Binder mutations and their predicted effects on binding a TonB C-terminal domain-containing protein

Target, a TonB C-terminal domain-containing protein from Alteromonadales (possibly one domain of it): MKKISIFLIALALLGCQATSTEVEPVFTSEAIEITPDELSNYWVPKSTKVKMLKKRPTWLPKGKGEWTVLTVIDSNGYVVKKTLISSVPEGFMTQSKIDEMPNTKFIPAPSNNKRTPVKFLSTAKIVPRSEL

Starting design, an 80-residue minibinder: NEEGEEILLERPALVFINKLGGRVSIIVFDEDTGEILLATSVPKEEYSPEVLRRILNQPVPEKPKLEPVPSILFLEYDEQ

The predicted pose of the binder on its target:
């Protein structure tokens, strides 16, 4: 009984650690640095559909601010890294909020037959409607 | 009736602005609930503070009209 129970627990732990469902990043070449304007020449979003949110997302900050993120897209069109580069004011956007944002899946643009991986900086901002 | 309708000018809202892929995405959130009230984009060449103000002077539609936006930072995949 105890030997069987210990054996089953060990198998479950090994199975959980040995069977990853995460997609491993794939780079067929080194990611090239591009501008955000060039992104559509390499990768296009699989979907640009915006959905009605049912509750306030935890990543949506309040107030006014601006931030810059470095994004890396691998050879399969997955966003494999998002790094917060700057936030103004400091702390308005955080790496944890960036990590909580859902990732868009990409497909190769027609001009990207080689499925070249890319990295780029993009800036976003939030402004209260009353200040516009 | 119109008194039962909310418009952007009558409730707190946050305007998200993001430039990507040659377009500027403009998404208006209810500040408290995070509800998306408006989503649209314009070509980068056509974007200006005046264009933004015209977009934002529209009343909030009864049914949200969510145009495609090429923003990477907050799109959700949820199925309807």
């Amino acid at each position: 009984m105890k030997k069987i129970s210990i054996f089953l627990i060990a198998l479950a732990l090994l199975g959980c650690q040995a069977t990853s469902t995460e997609v491993e990043p794939v780079f067929t070449s080194e990611a090239i640095e591009i501008t955000p304007d060039e992104l559509s020449n390499y990768w296009v979003p699989k979907s640009t559909k915006v959905k009605m949110l049912k509750k306030r997302p935890t990543w949506l900050p309040k107030g006014k601010g601006e931030w810059t993120v470095l994004t890396v897209i691998d050879s399969n069109g997955y966003v494999v890294k998002k790094t917060l580069i700057s936030s103004v004011p400091e702390g308005f956007m955080t790496q944890s909020k960036i990590d909580e944002m859902p990732n868009t899946k990409f497909i190769p643009a027609p001009s990207n037959n080689k499925r070249t991986p890319v990295k780029f900086l993009s800036t976003a901002k939030i402004v209260p409607r009353s200040e516009l | 009736n119109e008194e039962g309708e909310e418009i952007l000018l009558e409730r707190p809202a946050l305007v998200f602005i993001n430039k990507l892929g040659g377009r500027v995405s403009i998404i208006v959130f209810d500040e408290d609930t995070g509800e998306i009230l408006l989503a649209t984009s314009v070509p980068k060449e056509e974007y200006s503070p005046e264009v933004l103000r015209r977009i934002l002077n529209q009343p909030v539609p009864e049914k949200p009209k969510l145009e495609p936006v090429p923003s990477i930072l907050f799109l959700e995949y949820d199925e309807q």

The binder's first strand pairs with the target strand around Lys125 and Val127, and binder Leu20 rests against target Pro36, Leu39 and Phe120. The binder's helix meets target Arg129 and Leu132, while its long C-terminal loop reaches the target stretches around Val50 and Pro102. All structures and binding outcomes here are computed, not measured. Each variant is made from, and compared with, the best design so far, called the incumbent.

1. With F74W, predicted binding stays level. The larger ring keeps the contact with target Trp59 and adds Met101, but binder Tyr77 trades target Pro102 for Ser47. The rearrangement brings no evident benefit, so the starting design remains the incumbent.

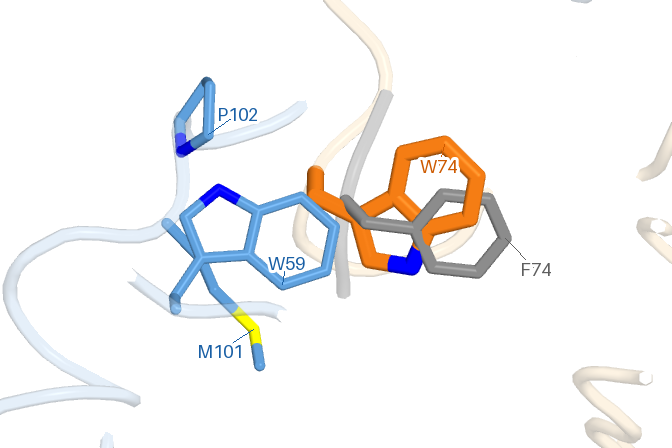
F74W beside target Trp59, Met101 and Pro102, with the old side chain gray, the new one orange and target residues blue. Here and below, any dashes link polar atoms that lie close in one sampled model; the discussion ignores those that don't recur across predictions.

2. If F16E/I17K/N18W/I72W is introduced, the incumbent is expected to remain by far the better binder. None of the new residues can be placed reliably. Binder Phe16 had packed against target Trp67, Ala124 and Ile126, a nonpolar patch that probably rejects glutamate, although no single mutation can be blamed.

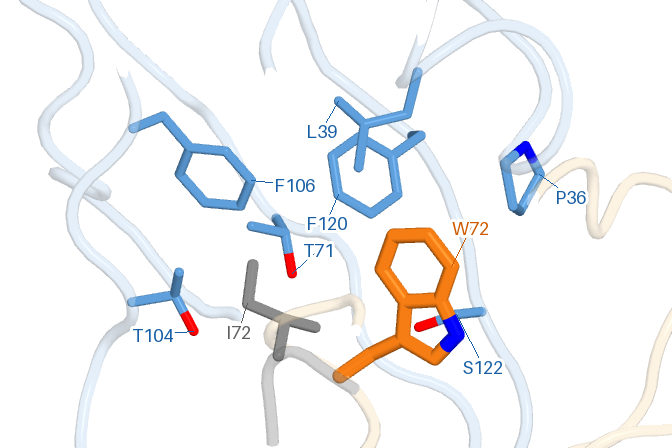
I72W with target Thr104, Phe106 and Phe120.

3. Carrying E31D/A39S/V69A/I72L, the modelled complex appears less stable than the incumbent's. Binder positions 31 and 69 lose hydrogen bonds to target Arg56 and Thr48, and position 39 leaves target Val50. Binder Leu72 only grazes target Pro102, whereas isoleucine lay against Phe106. Together these losses plausibly loosen the interface.

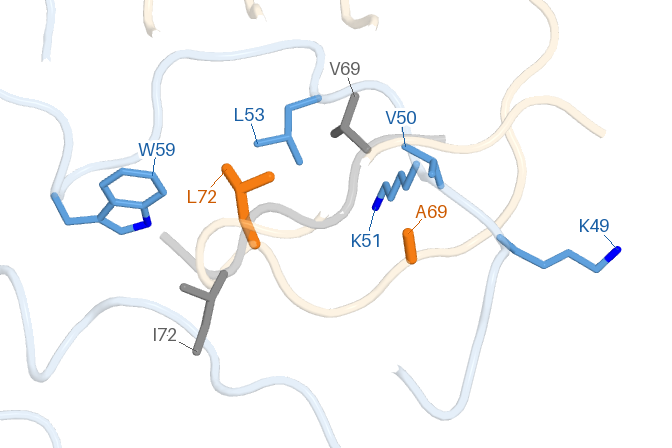
I72L and V69A near target Val50, Lys51 and Trp59, with the old binder superimposed on the new pose.

4. Given I72Q, predicted binding rises, and this variant becomes the incumbent. The side chain moves from target Phe106 to Thr104. A polar amide may suit the threonine's surroundings, though no new hydrogen bond appears.

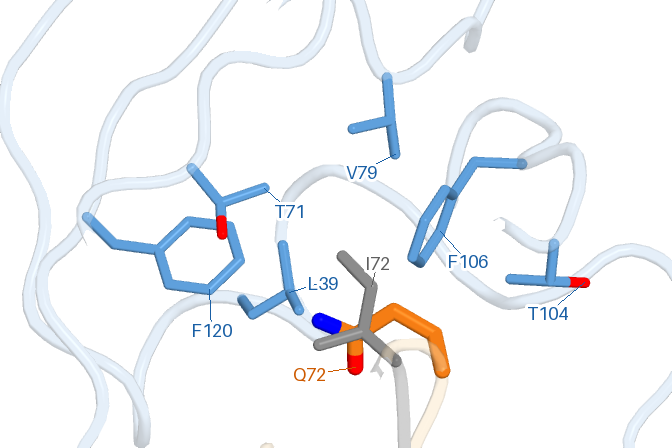
I72Q with target Thr71, Thr104 and Phe106.

5. R53K is expected to match the incumbent and is not kept. Arginine in the binder's helix hydrogen-bonds to the backbone of target Leu132, which lysine merely brushes. That bond to the target's last residue seems dispensable.

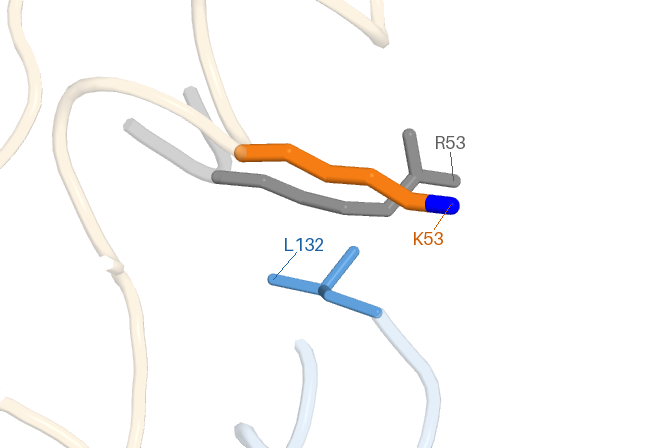
R53K beside target Leu132.

6. With E76F, the computed complex looks as stable as the incumbent's, so the incumbent stays. This loop position shifts from target Leu53 to Val50, and binder Gln72 gains hydrogen bonds to target Trp67 and Ser122. Binder Ile36 and Ala39 lose their packing on target Val50, perhaps cancelling the gains.

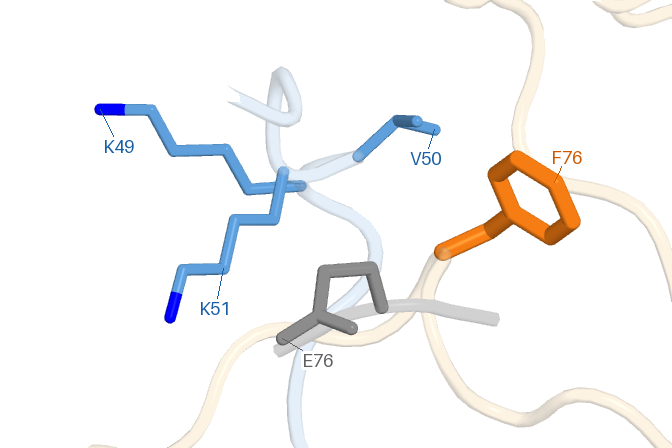
E76F with target Lys49, Val50 and Lys51, with the old binder overlaid on the new pose.

7. Predicted binding drops with P12D. Proline scarcely reaches target Arg129, whereas aspartate forms a salt bridge with it, but binder Val15 loses its contact with that arginine. The charge pair may not repay the loss of proline's rigidity just before the pairing strand.

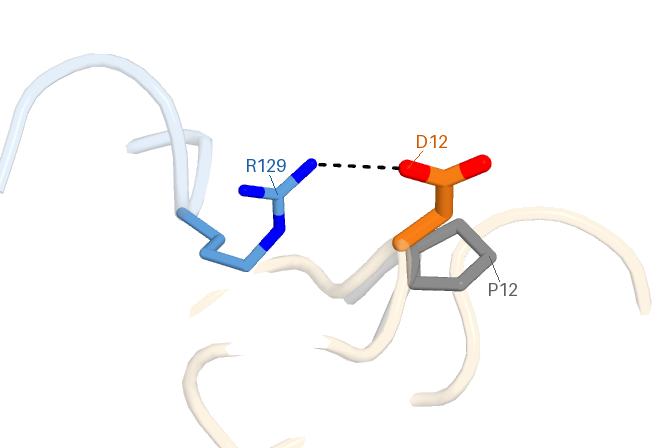
P12D beside target Arg129.

8. If L52G is made, the incumbent remains the better predicted binder. Glycine removes the side chain that lay against target Leu132, and binder Leu14 and Asn18 lose contacts with target Pro128 and Thr123. Its flexibility may also weaken the binder's helix.

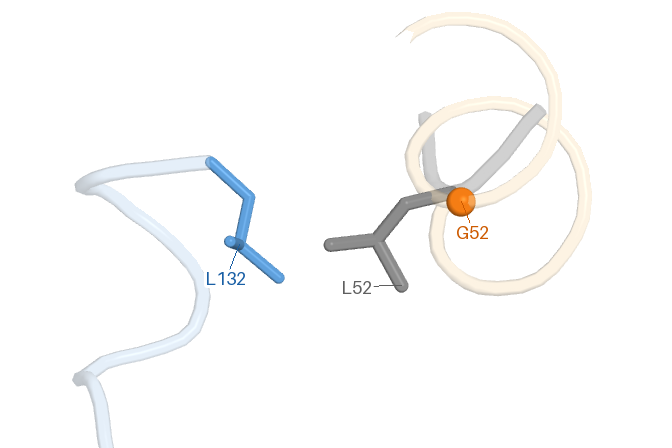
L52G beside target Leu132.

9. Carrying L14V, the modelled complex appears far less stable. Leucine in the pairing strand spans target Ile126 and Pro128, while valine reaches only Ile126, and binder Val15 loses target Arg129. These modest changes do not explain so large a drop.

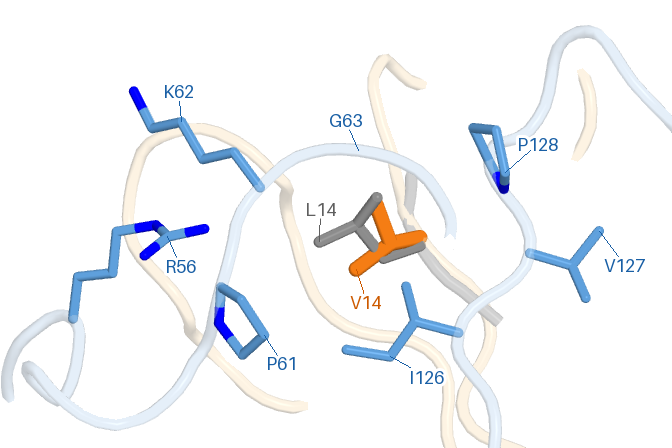
L14V with target Ile126, Val127 and Pro128.

10. Given L73P, computed binding is about unchanged, and the incumbent stands. Either loop residue only skims target Met101 and Pro102. Elsewhere, a new hydrogen bond from binder Gly21 to target Ser40 may offset one lost between binder Asn18 and target Thr123.

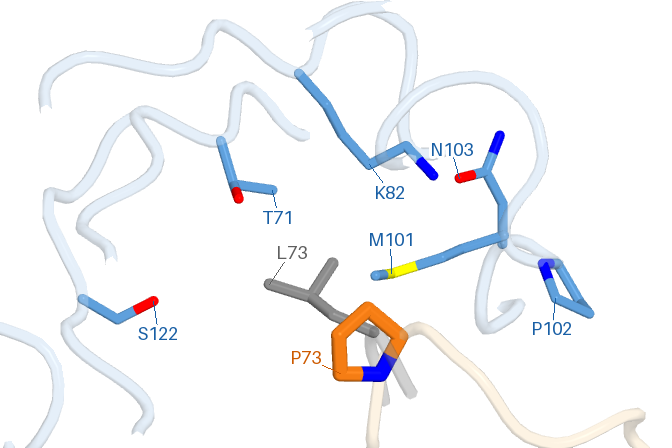
L73P with target Met101, Pro102 and Asn103.

11. F74G is predicted to outperform the incumbent and is carried forward with I72Q. The ring's packing against target Trp67, Met101 and Ala124 gives way to a backbone hydrogen bond with Pro102. Binder Phe29 and Pro68 also gain target Trp59 and Pro45, respectively. Glycine may let the loop settle in a way that a bulky ring prevents.

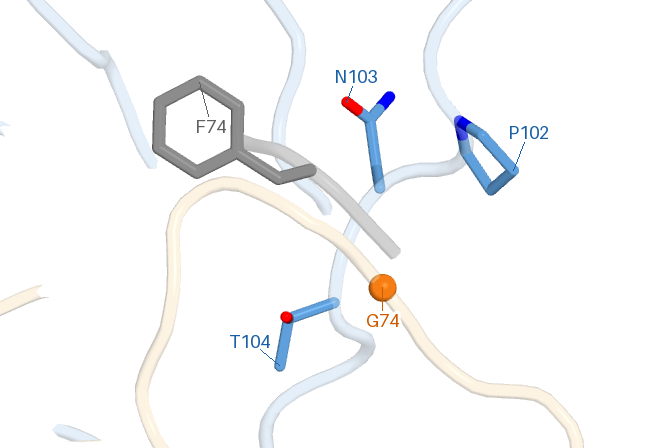
F74G with target Pro102, Asn103 and Thr104, with the old binder superimposed on the new pose.

12. With L14P/F29I/L56Y/E76D, the modelled complex is far less stable. Binder position 14 loses its packing on target Leu60, Ile126 and Pro128, and neighbouring binder Ala13 loses its backbone hydrogen bond with target Arg129. Proline fits strands poorly and may distort the pairing. However, binder positions 29 and 76 also shed contacts, so the cause is not isolated.

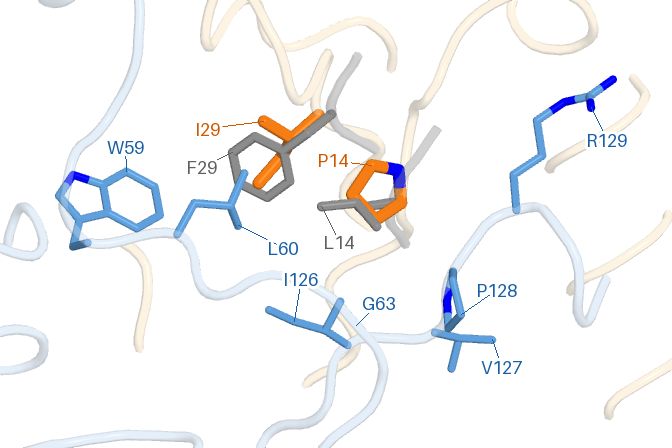
L14P and F29I with target Trp59, Leu60, Ile126 and Pro128.

13. Predicted binding rises with A13I/L14A/Q72M/D78E, and all four mutations join the incumbent. Binder Ile13 keeps the backbone bond with target Arg129, Ala14 retains target Ile126, and Glu78 reaches target Lys51. Binder Met72 gives up glutamine's hydrogen bonds to target Trp67 and Ser122. The pose shifts, and binder Glu31 forms a salt bridge with target Arg56. No one mutation can be credited, but position 14 evidently needs no large side chain in this setting.

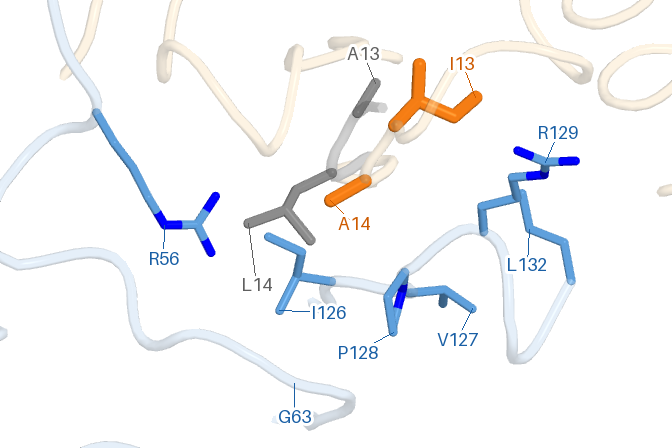
L14A and A13I with target Ile126, Pro128 and Arg129.

14. If L20R/E35K/L73K/E78Q goes ahead, the incumbent is expected to bind far better. The model cannot position the new residues with confidence. Binder Leu20 and Leu73 had met nonpolar surfaces, including target Phe120 and Phe106, while binder Glu35 and Glu78 lay against target Lys54 and Lys51. A shift toward positive charge probably suits neither setting.

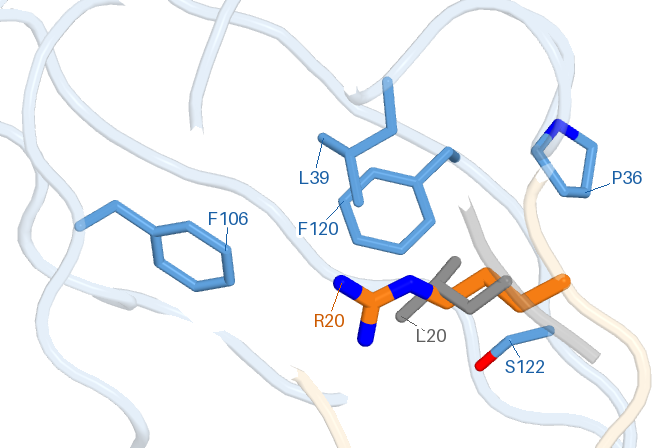
L20R with target Pro36, Leu39 and Phe120.

15. Carrying I17H, the computed complex appears less stable. Histidine keeps both the backbone bond and the packing with target Lys125, although distant binder Val69 loses target Thr48 and Val50. The local contacts offer no explanation, but isoleucine's stronger preference for strands may matter.

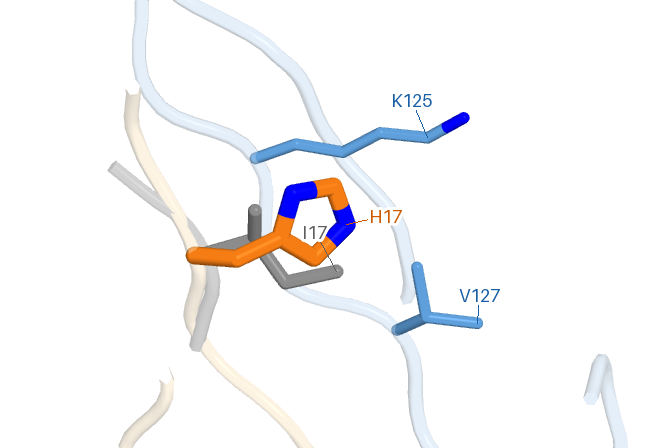
I17H with target Lys125 and Val127.

16. Given I13A/L66I/G74F/E78D, predicted binding drops sharply. Binder positions 13 and 78 keep their partners, but Ile66 misses target Met52, and the restored Phe74 lies against target Trp59 and Met101. Binder Val69 detaches from target Thr48 and Val50. The result fits the earlier preference for glycine at 74 without isolating it.

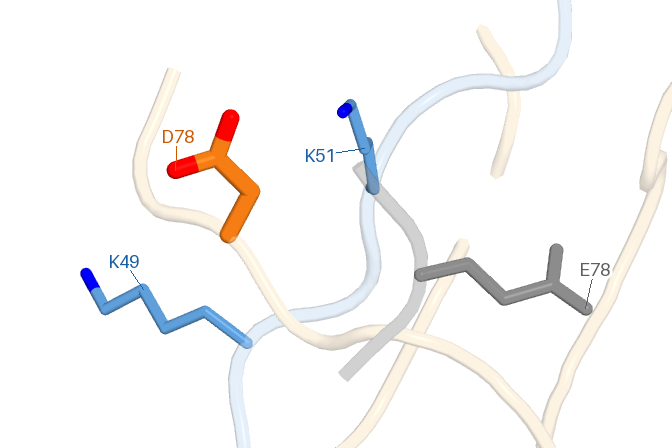
E78D with target Lys49 and Lys51, with the old binder overlaid on the new pose.

17. L9W leaves the incumbent much the better predicted binder. This loop residue keeps its backbone hydrogen bond to target Arg129 and adds packing on Leu132. The contacts do not account for the loss, though the bulky indole may be hard to accommodate.

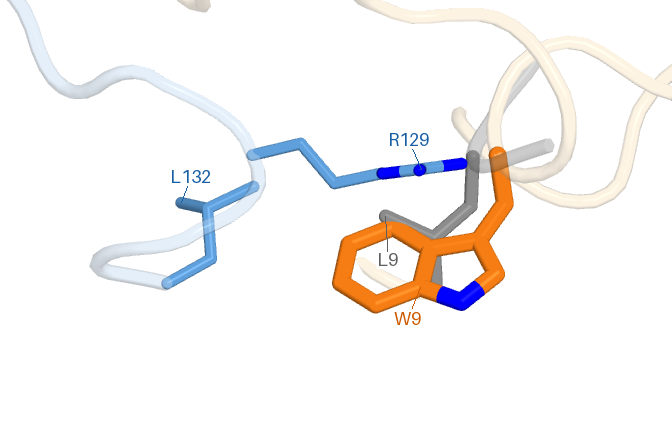
L9W with target Arg129 and Leu132.

18. With F16N/F29D/Y77K/E79R, the modelled complex appears far less stable. Binder position 16 loses its packing on target Leu60, Trp67 and Ala124, and position 77 leaves target Ser47 and Thr104. Binder position 29 trades target Pro57 and Leu60 for a salt bridge with Arg56. That bridge probably cannot replace the combined aromatic packing.

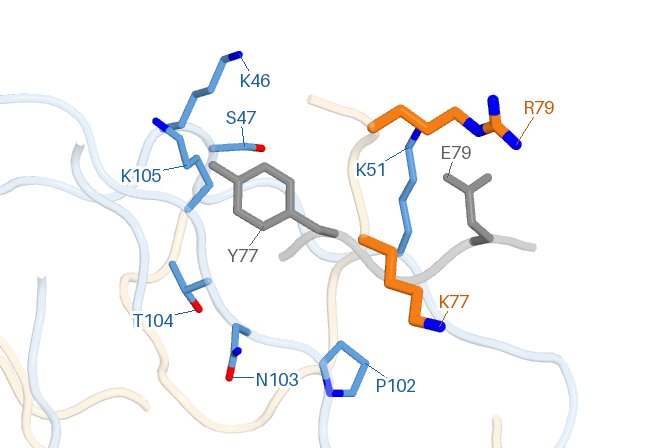
Y77K and E79R with target Ser47, Lys51 and Thr104.

The best design overall is variant 13, which carries A13I/L14A/I72M/F74G/D78E relative to the start and is predicted to bind far better, with a confidently modelled interface.

Final sequence: NEEGEEILLERPIAVFINKLGGRVSIIVFDEDTGEILLATSVPKEEYSPEVLRRILNQPVPEKPKLEPVPSMLGLEYEEQ

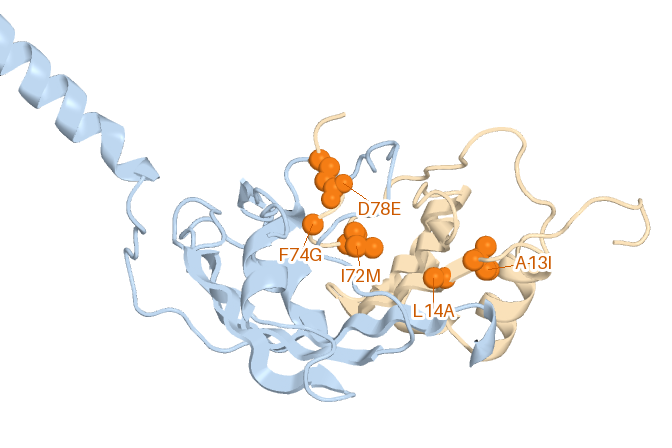
The whole final complex, with the target pale blue, the binder pale orange and side chains that differ from the start as orange spheres.

The predictions favor a binder whose positions 13, 15 and 17 pair through the backbone with target Arg129, Val127 and Lys125, with isoleucine preferred over histidine at 17. Nonpolar side chains surround this pairing: binder Phe16 and Phe29 cover the patch around target Leu60, and binder Leu20 meets target Pro36, Leu39 and Phe120. Glutamates at binder positions 31, 35 and 78 complement target Arg56, Lys54 and Lys51. Support for these nonpolar and acidic choices comes from contacts and combined mutations only.

In the binder's C-terminal loop, the predictions favor glycine at 74, glutamine at 72 (or methionine alongside its accompanying mutations), and an intact backbone bond from Val69 to target Thr48. Binder position 14 accommodates leucine or, in the final setting, alanine, while valine fares poorly and proline is suspect. The predictions also argue against tryptophan at 9, aspartate at 12, glycine at helix position 52, and charged side chains facing the target's nonpolar patches.